Q: The target is a lipoprotein, or possibly one domain of it: MSHLRRTGVISGAALLVLAATACSAGKTTVGELTFRAHDSPVELTYSNTPVQGCHRIRLPRGAAHVENNTLVDVVLYRTLDCRTVEGRDEGTYIPTSSANVTAPDTLPWRSFTVVH

The starting minibinder is: SERLELAVVENREGGKRIRRTLFVEQDEDGKVTITVEITTTDEDGNSTTRTIWVRFVKPVPNLDKYIKIVTDKYPGKSVKEFYLMMDELVALLQ

The predicted pose of the binder on its target:
């Protein structure tokens, strides 16, 4: 009395669990990057963030507070897509092991890139 | 405290498989953590996992009520609905 078994699922899943690589083209950050809105009890934290690309800050009101406890610098932007506002050639540069707070009457941070 | 799984979605983007899982947990002090784990598996079977979490640093009452609201509202079958569920849960708990 044999019945069909779903054997293909087992091999792929087991291999994937073991293959946590830091040496591929998909390098990620080490440490924690934490955001918070003004007067908010909510902390948003990113770990193992890809070093390439633009990353959205997923807080409903954006971020007014950042703490960079990663081994890399990051740049914060007021836009959702890591574009600078009004052609200015800057985001807000946040070195490793540092924090920053923006004033309540300024636009919050909504995206970031990793300096790599 | 226990980590409750609210949603799991999987899709393909550019030949890679991306699995997203949404968790919520509440500790003994009533503080909530909402976690997104994102596992990307390439065509060679290599995977990386990253985590985004939202922590409420003050006690959150009525968590079960808010979980029910968002899970009833969003079927959780698309990446869009996945993030809508997370974003609304965060907004309700603030």
């Amino acid at each position: 009395m044999s019945h069909l078994r779903r054997t293909g699922v087992i091999s792929g899943a087991a291999l994937l669990v073991l293959a946590a690589t830091a040496c591929s083209a998909g390098k990620t950050t080490v440490g924690e990057l934490t955001f918070r809105a003004h007067d908010s009890p909510v902390e948003l934290t990113y770990s193992n963030t890809p070093v390439q690309g633009c990353h959205r800050i997923r807080l409903p009101r954006g971020a007014a507070h950042v703490e960079n406890n990663t081994l890399v610098d990051v740049v914060l932007y007021r836009t959702l897509d890591c574009r600078t506002v009004e052609g200015r050639d800057e985001g807000t540069y946040i070195p490793t092991s540092s924090a920053n707070v923006t004033a309540p009457d300024t636009l919050p941070w909504r995206s970031f890139t990793v300096v790599h | 405290s226990e980590r409750l799984e609210l949603a799991v979605v999987e899709n393909r983007e550019g030949g890679k498989r991306i699995r997203r899982t949404l968790f919520v947990e509440q500790d003994e002090d009533g503080k909530v953590t909402i976690t997104v784990e994102i596992t990307t598996t390439d065509e060679d079977g290599n995977s990386t996992t990253r985590t985004i979490w939202v922590r409420f640093v003050k006690p959150v009452p009525n968590l079960d009520k808010y979980i029910k609201i968002v899970t009833d509202k969003y079927p959780g079958k698309s990446v869009k609905e996945f993030y809508l569920m997370m974003d609304e849960l965060v907004a309700l708990l603030q």

A: All structures and binding outcomes here come from computed models of the complex, not from measurements.

Q: Does the binder swap Tyr83Gln make association with the target less stable?

A: Yes, association is predicted to become far less stable. Tyr83, in the binder's second helix, rests against target Arg58. The glutamine variant has no reliable pose, so what replaces that contact is unclear.

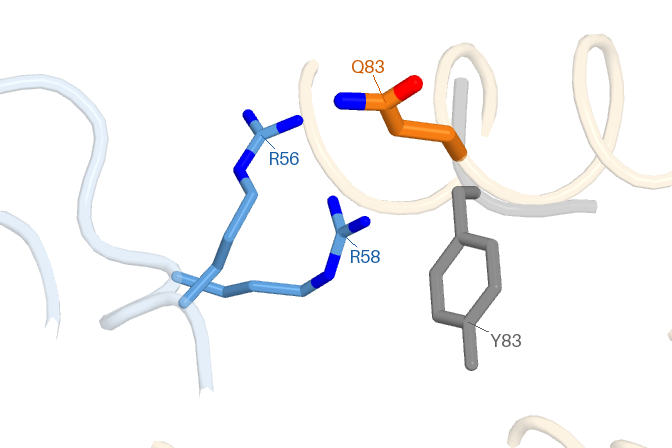
Tyr83Gln overlaid on the parent's pose near target Arg56 and Arg58, with the old side chain gray, the new one orange and target residues blue. The close-ups each come from a single predicted structure, whose polar contacts are dashed; a bond that most other predictions lack is treated as absent in the text.

Q: How would you characterise the effect of Val54Ile on binding?

A: Unfavourable: predicted binding suffers. Val54, on the binder's fourth strand, touches target Val42 and Leu44. Isoleucine adds just one carbon and stays hydrophobic, yet the variant cannot be placed with confidence, which leaves the loss unexplained.

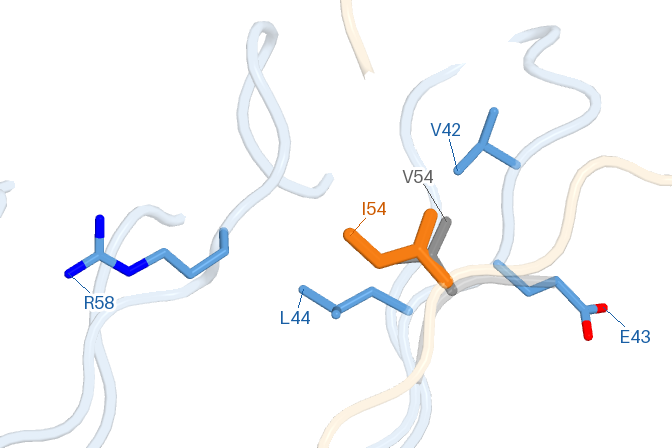
Val54Ile beside target Val42, Glu43, Leu44 and Arg58.

Q: Is the Val54Phe variant a stronger binder than the parent sequence, or a weaker one?

A: A much stronger one, by prediction. Phenylalanine keeps the contacts with target Val42 and Leu44 and also reaches Arg58 and Leu59. The ring probably fills a space between the target's strand and loop that valine cannot span. Val54Phe joins the parent sequence.

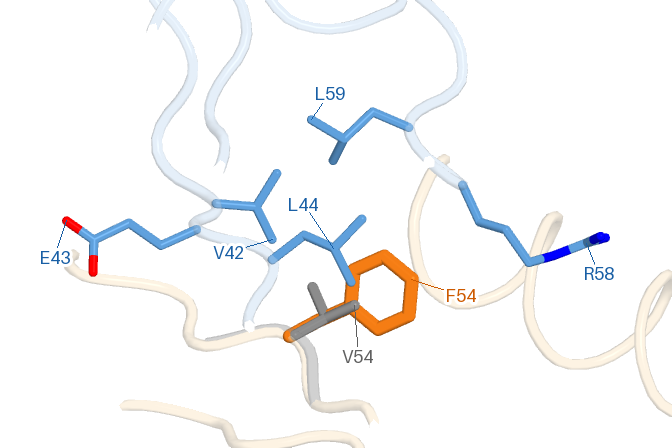
Val54Phe among target Val42, Leu44, Arg58 and Leu59.

Q: What's the likely effect of Asp87Leu?

A: Likely a loss in binding. Asp87, in the binder's second helix, forms a salt bridge with target Arg58. Leucine gives that up and lies against target Pro60 instead, a nonpolar contact that apparently does not repay the lost charge pairing.

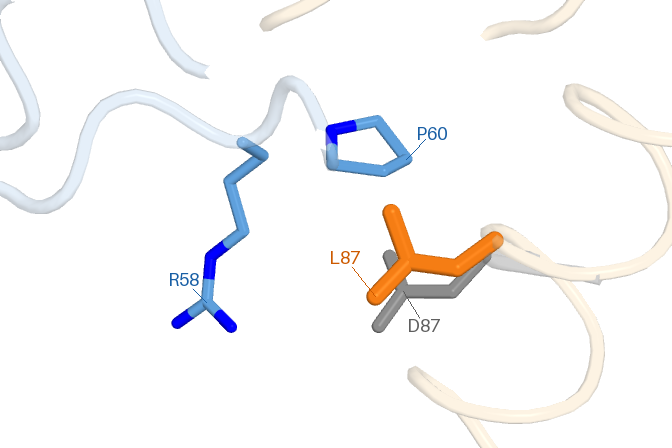
Asp87Leu with target Arg58 and Pro60.

Q: What is the expected outcome of Phe54Glu relative to the parent sequence?

A: Binding is expected to be severely impaired. The ring that touches target Val42, Leu44, Arg58 and Leu59 is gone, and no dependable pose emerges. Burying a carboxylate among mostly hydrophobic side chains is presumably costly, even with an arginine nearby.

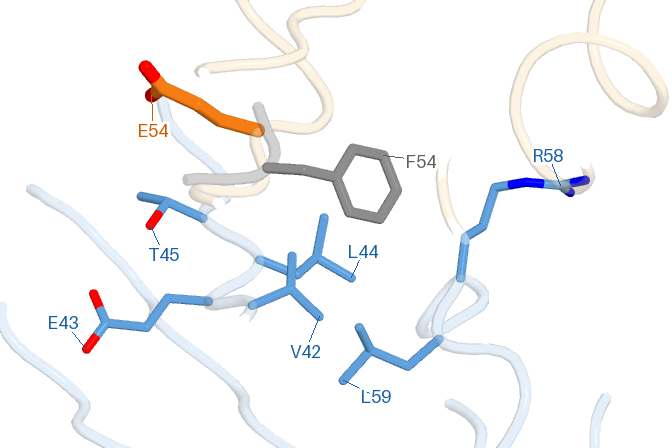
Phe54Glu overlaid on the parent's pose near target Val42, Leu44, Arg58 and Leu59.

Q: Does Phe54Leu make the association less stable?

A: Yes, the modelled association is much less stable. Leucine still meets target Val42 and Leu44 but no longer touches Arg58 or Leu59. This suggests that the position needs the ring's reach and shape as well as its hydrophobicity.

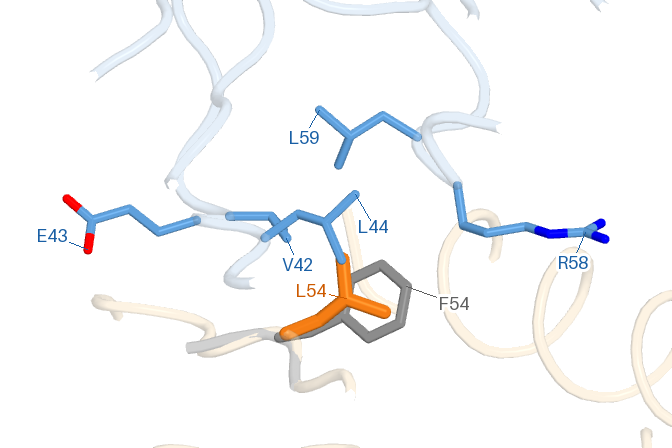
Phe54Leu with target Val42, Leu44, Arg58 and Leu59.

Q: How does Met86Phe affect binding?

A: Very unfavourably: predicted binding drops sharply. Met86, in the binder's second helix, lies against target Arg58. A rigid ring may not fit where the flexible methionine does, though the variant's pose is too uncertain to show this.

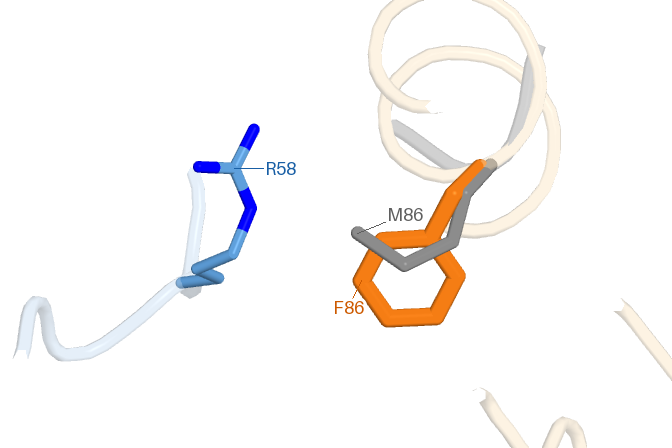
Met86Phe overlaid on the parent's pose beside target Arg58.

Q: Which better describes the Gln94Phe variant, stronger or weaker than the parent sequence?

A: Weaker, in the predictions. Gln94, the binder's last residue, hydrogen-bonds to target Ser40 and touches Pro41 and Val42. Phenylalanine lies against target Ser40, Val42, Pro60 and Arg61, but the hydrogen bond is lost. A polar side chain may suit this chain end better than extra packing.

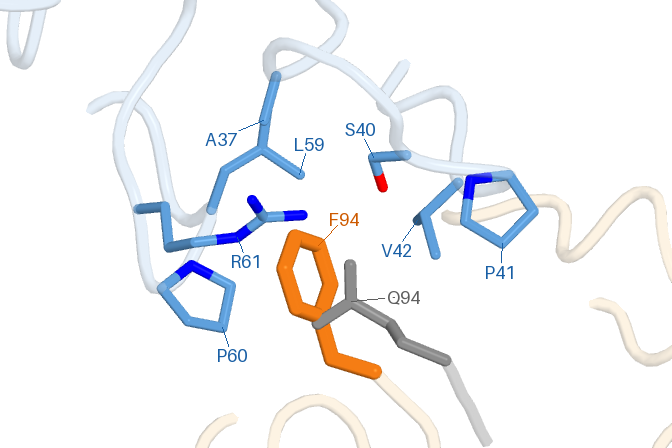
Gln94Phe near target Ser40, Pro41, Val42, Pro60 and Arg61.

Q: What's the likely effect of Trp53Ile?

A: A large predicted gain in binding. Trp53, on the binder's fourth strand, lies across target Glu32, Thr45 and Ser47. Isoleucine drops those contacts and keeps only the backbone hydrogen bond to Thr45, so contacts alone do not explain the gain. Beta-branched residues favour strand geometry, and isoleucine may steady the pairing with the target's strand. The parent sequence now carries Trp53Ile/Val54Phe.

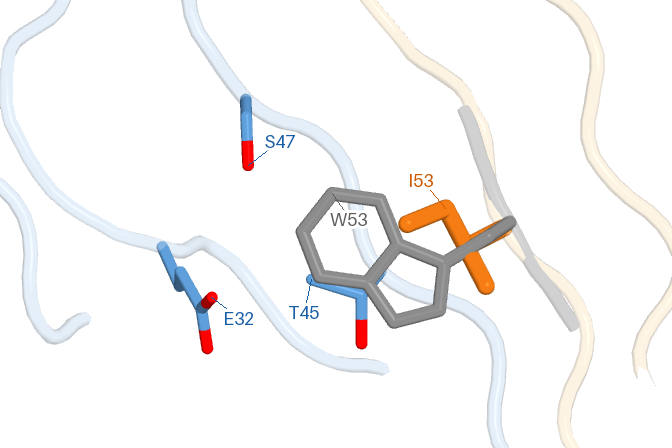
Trp53Ile opposite target Glu32, Thr45 and Ser47.

Q: How is Phe56Met expected to compare with that parent sequence?

A: Binding is likely impaired. Both side chains, at the end of the binder's fourth strand, touch target Val42, but the binder's pose shifts with methionine. The stiffer ring may help hold the two proteins in alignment.

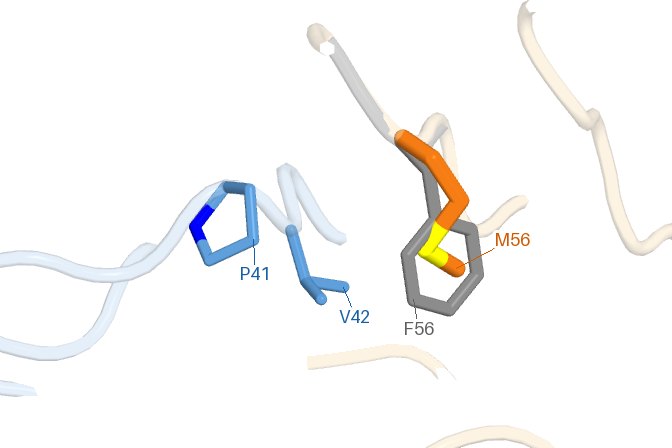
Phe56Met beside target Pro41 and Val42.

Q: Does Arg55Lys destabilise the association?

A: No, predicted stability is about the same. This binder strand residue pairs with target Glu43 through the backbone, and lysine preserves both that hydrogen bonding and the positive charge. The parent sequence keeps Arg55.

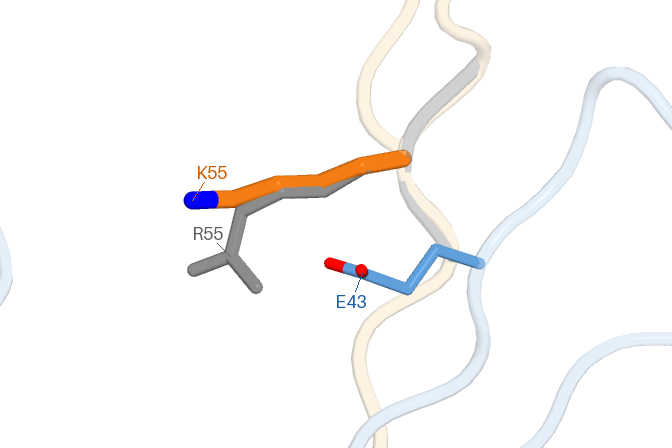
Arg55Lys at target Glu43, with the parent overlaid on the variant's pose.

Q: How would you characterise Val90Ala?

A: Strongly unfavourable for predicted binding. Val90, in the binder's second helix, sits against target Pro60, whereas alanine makes no consistent contact. Binder Phe54 also loses target Leu59, and binder Gln94 loses Pro60. A new hydrogen bond from binder Arg55 to target Thr45 seems unable to offset the looser packing on that target loop.

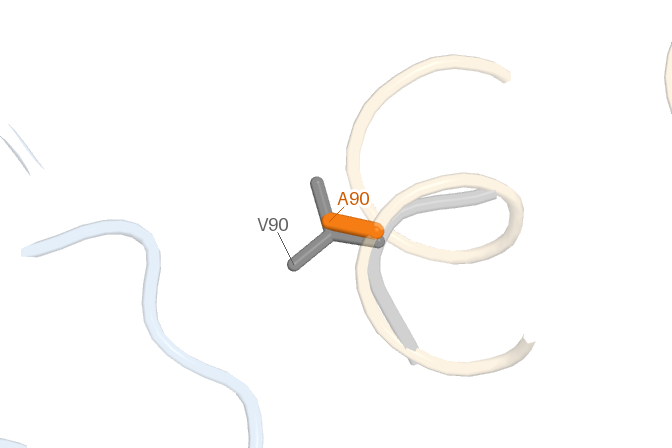
Val90Ala with the parent overlaid on the variant's pose and no target residue near enough to draw.

Q: Is the Phe54Gln variant stronger or weaker than the parent sequence?

A: It is predicted to be far weaker. Glutamine touches target Val42 and Leu44 and hydrogen-bonds to the Arg58 backbone, but lacks the ring's packing against Arg58 and Leu59. Binder Thr51 and Arg55 gain hydrogen bonds to target Ser47 and Thr45, respectively. Meanwhile, binder Lys58 leaves target Pro41, and binder Val90 and Ala91 leave target Pro60. Added hydrogen bonds appear to be a poor substitute for nonpolar packing here.

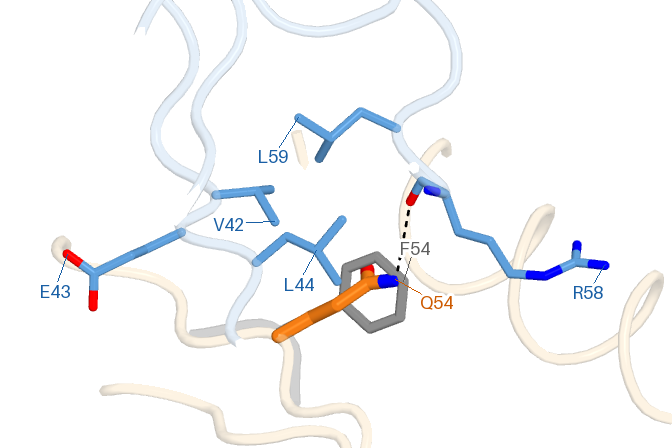
Phe54Gln among target Val42, Leu44, Arg58 and Leu59.

Q: What's the likely effect of Lys58Ile?

A: Likely no real change. Either side chain in this binder loop touches target Pro41, so the charge seems dispensable. Binder Gln94 loses its contact with target Val42 at no evident cost. The swap is not carried forward.

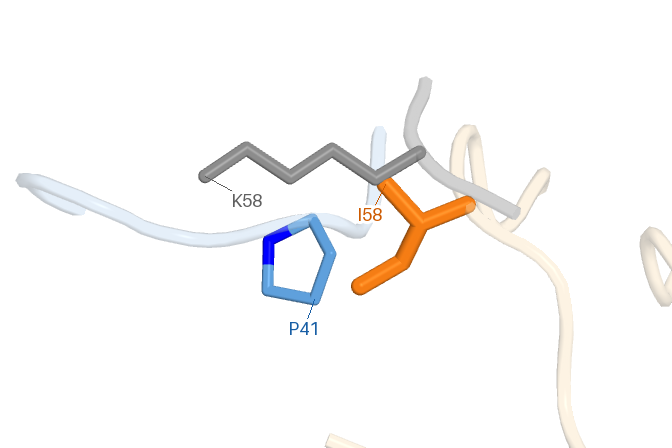
Lys58Ile next to target Pro41.

Q: What outcome is expected for Tyr83Asp?

A: Binding is expected to be comparable to that of the parent sequence. Aspartate replaces tyrosine's packing against target Arg58 with a salt bridge, while binder Phe54 loses touch with target Leu59. The arginine seems to accept either an aromatic or an acidic partner. Glutamine is neither, which may explain its result, although that variant has a different parent. Tyr83 stays.

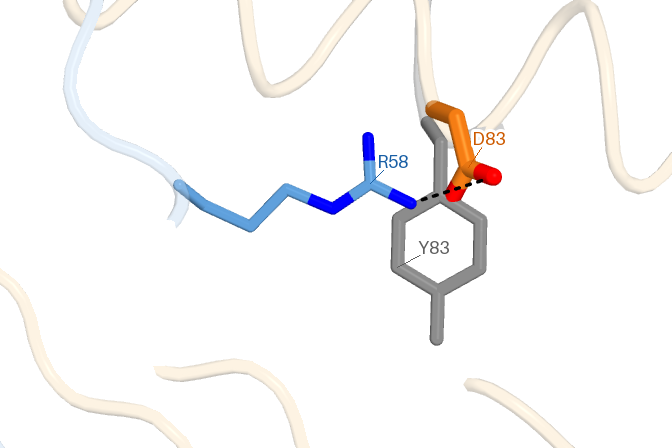
Tyr83Asp beside target Arg58.

Q: With Ile53 now in the binder, does Phe54Leu make the association less stable?

A: Yes, the computed association is again far less stable. Leucine holds target Val42 and Leu44 but misses Arg58 and Leu59. Binder Val90 picks up target Val42, while binder Ala91 and Gln94 lose target Pro60. The neighbouring isoleucine apparently does not lessen the need for the ring.

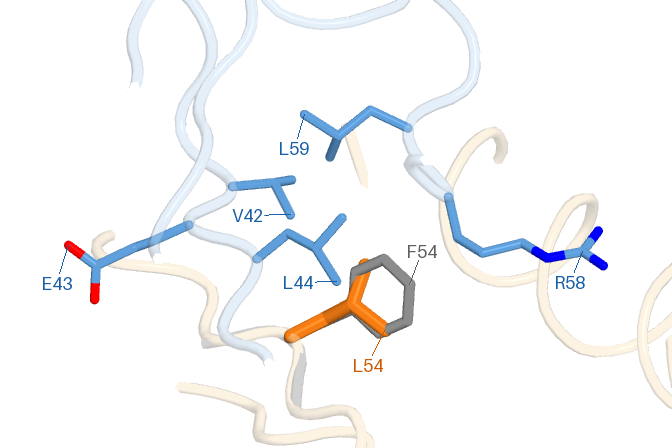
Phe54Leu near target Val42, Leu44, Arg58 and Leu59, with the parent overlaid on the variant's pose.

Q: How does Ile53Phe affect binding?

A: Very unfavourably: modelled binding suffers greatly. Phenylalanine keeps the backbone bond to target Thr45 and adds packing against it, and binder Thr51 gains a backbone hydrogen bond to target Ser47. However, binder Ala91 and Gln94 lose target Pro60, and Gln94 also loses target Val42. Both aromatic residues at this position fare worse than isoleucine, consistent with strand preference mattering more than local contact.

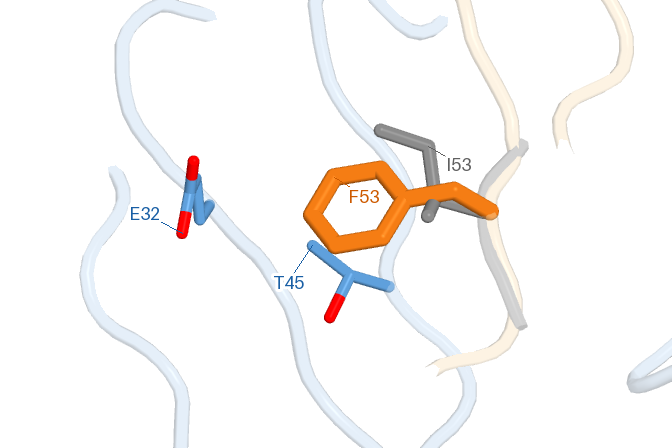
Ile53Phe opposite target Glu32 and Thr45.

Q: Is the Ala91Met variant a stronger binder or a weaker one?

A: Neither; it is predicted to bind equivalently. From the binder's second helix, methionine touches target Pro60 as alanine does, and its extra length finds no new partner. Binder Gln94 loses its contact with target Val42. The parent sequence retains Ala91.

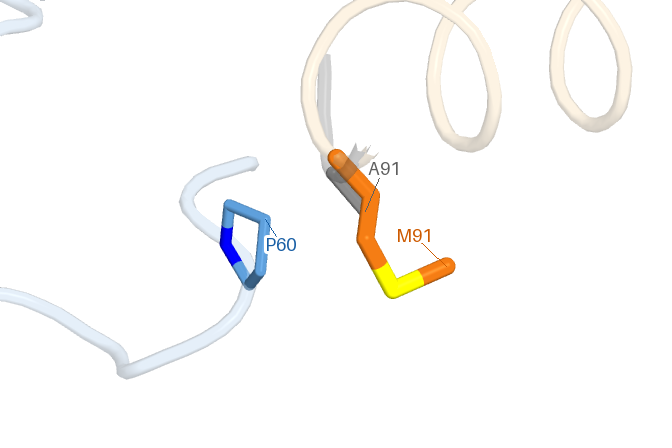
Ala91Met beside target Pro60.

Q: What's the likely effect of Arg50Glu?

A: Likely a gain in binding. Arg50, on the binder's fourth strand, rests against target Asn48 and Pro50. Glutamate keeps both contacts and adds packing and a hydrogen bond with target Thr49, while binder Thr48 comes to touch target Thr28. These additions plausibly secure this end of the strand, and the swap is kept.

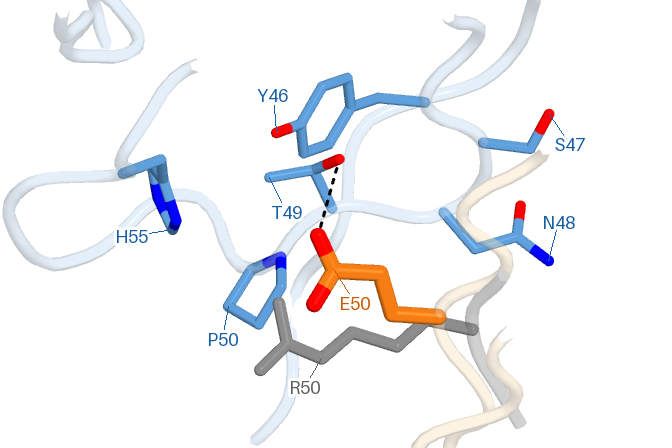
Arg50Glu near target Asn48, Thr49 and Pro50.

Q: Which variant is best overall?

A: Arg50Glu/Trp53Ile/Val54Phe, which is predicted to bind far better than the starting design and has a confidently modelled interface. Its sequence is: SERLELAVVENREGGKRIRRTLFVEQDEDGKVTITVEITTTDEDGNSTTETIIFRFVKPVPNLDKYIKIVTDKYPGKSVKEFYLMMDELVALLQ

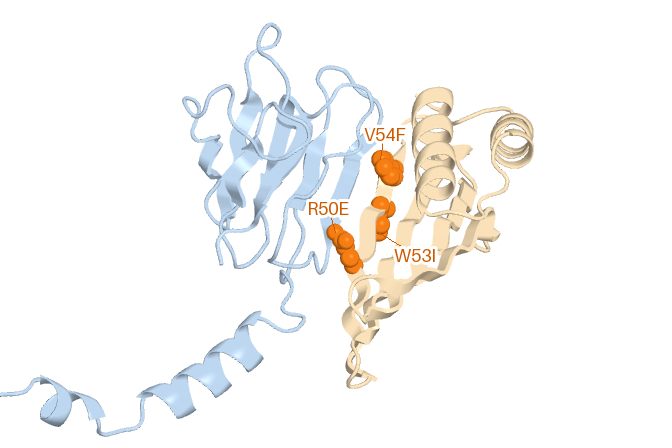
The whole final complex, with the target pale blue, the binder pale orange and the Arg50Glu/Trp53Ile/Val54Phe side chains as orange spheres.

Q: What does this target want from a binder?

A: The predictions favour a binder strand that pairs with the target's own, with the backbones of binder residues 51, 53, 55 and 57 bonding to target Ser47, Thr45, Glu43 and Pro41. Along that strand, they favour phenylalanine at 54 to reach from target Val42 and Leu44 to Arg58 and Leu59, beta-branched isoleucine at 53, phenylalanine at 56 against target Val42, and glutamate at 50 to hydrogen-bond with target Thr49.

On the binder's second helix, they favour surrounding target Arg58 with methionine at 86, aspartate at 87 and tyrosine or aspartate at 83, while valine at 90 covers target Pro60. Binder positions 55, 58 and 91 each tolerate the one swap examined.

The swaps to avoid in the binder are aliphatic or polar residues at 54, aromatic rings at 53, 86 and 94, methionine at 56, glutamine at 83, leucine in place of the salt bridge at 87, and a shorter side chain at 90. Extra contacts do not by themselves improve predicted binding, especially when packing around target Leu59 and Pro60 is lost in exchange.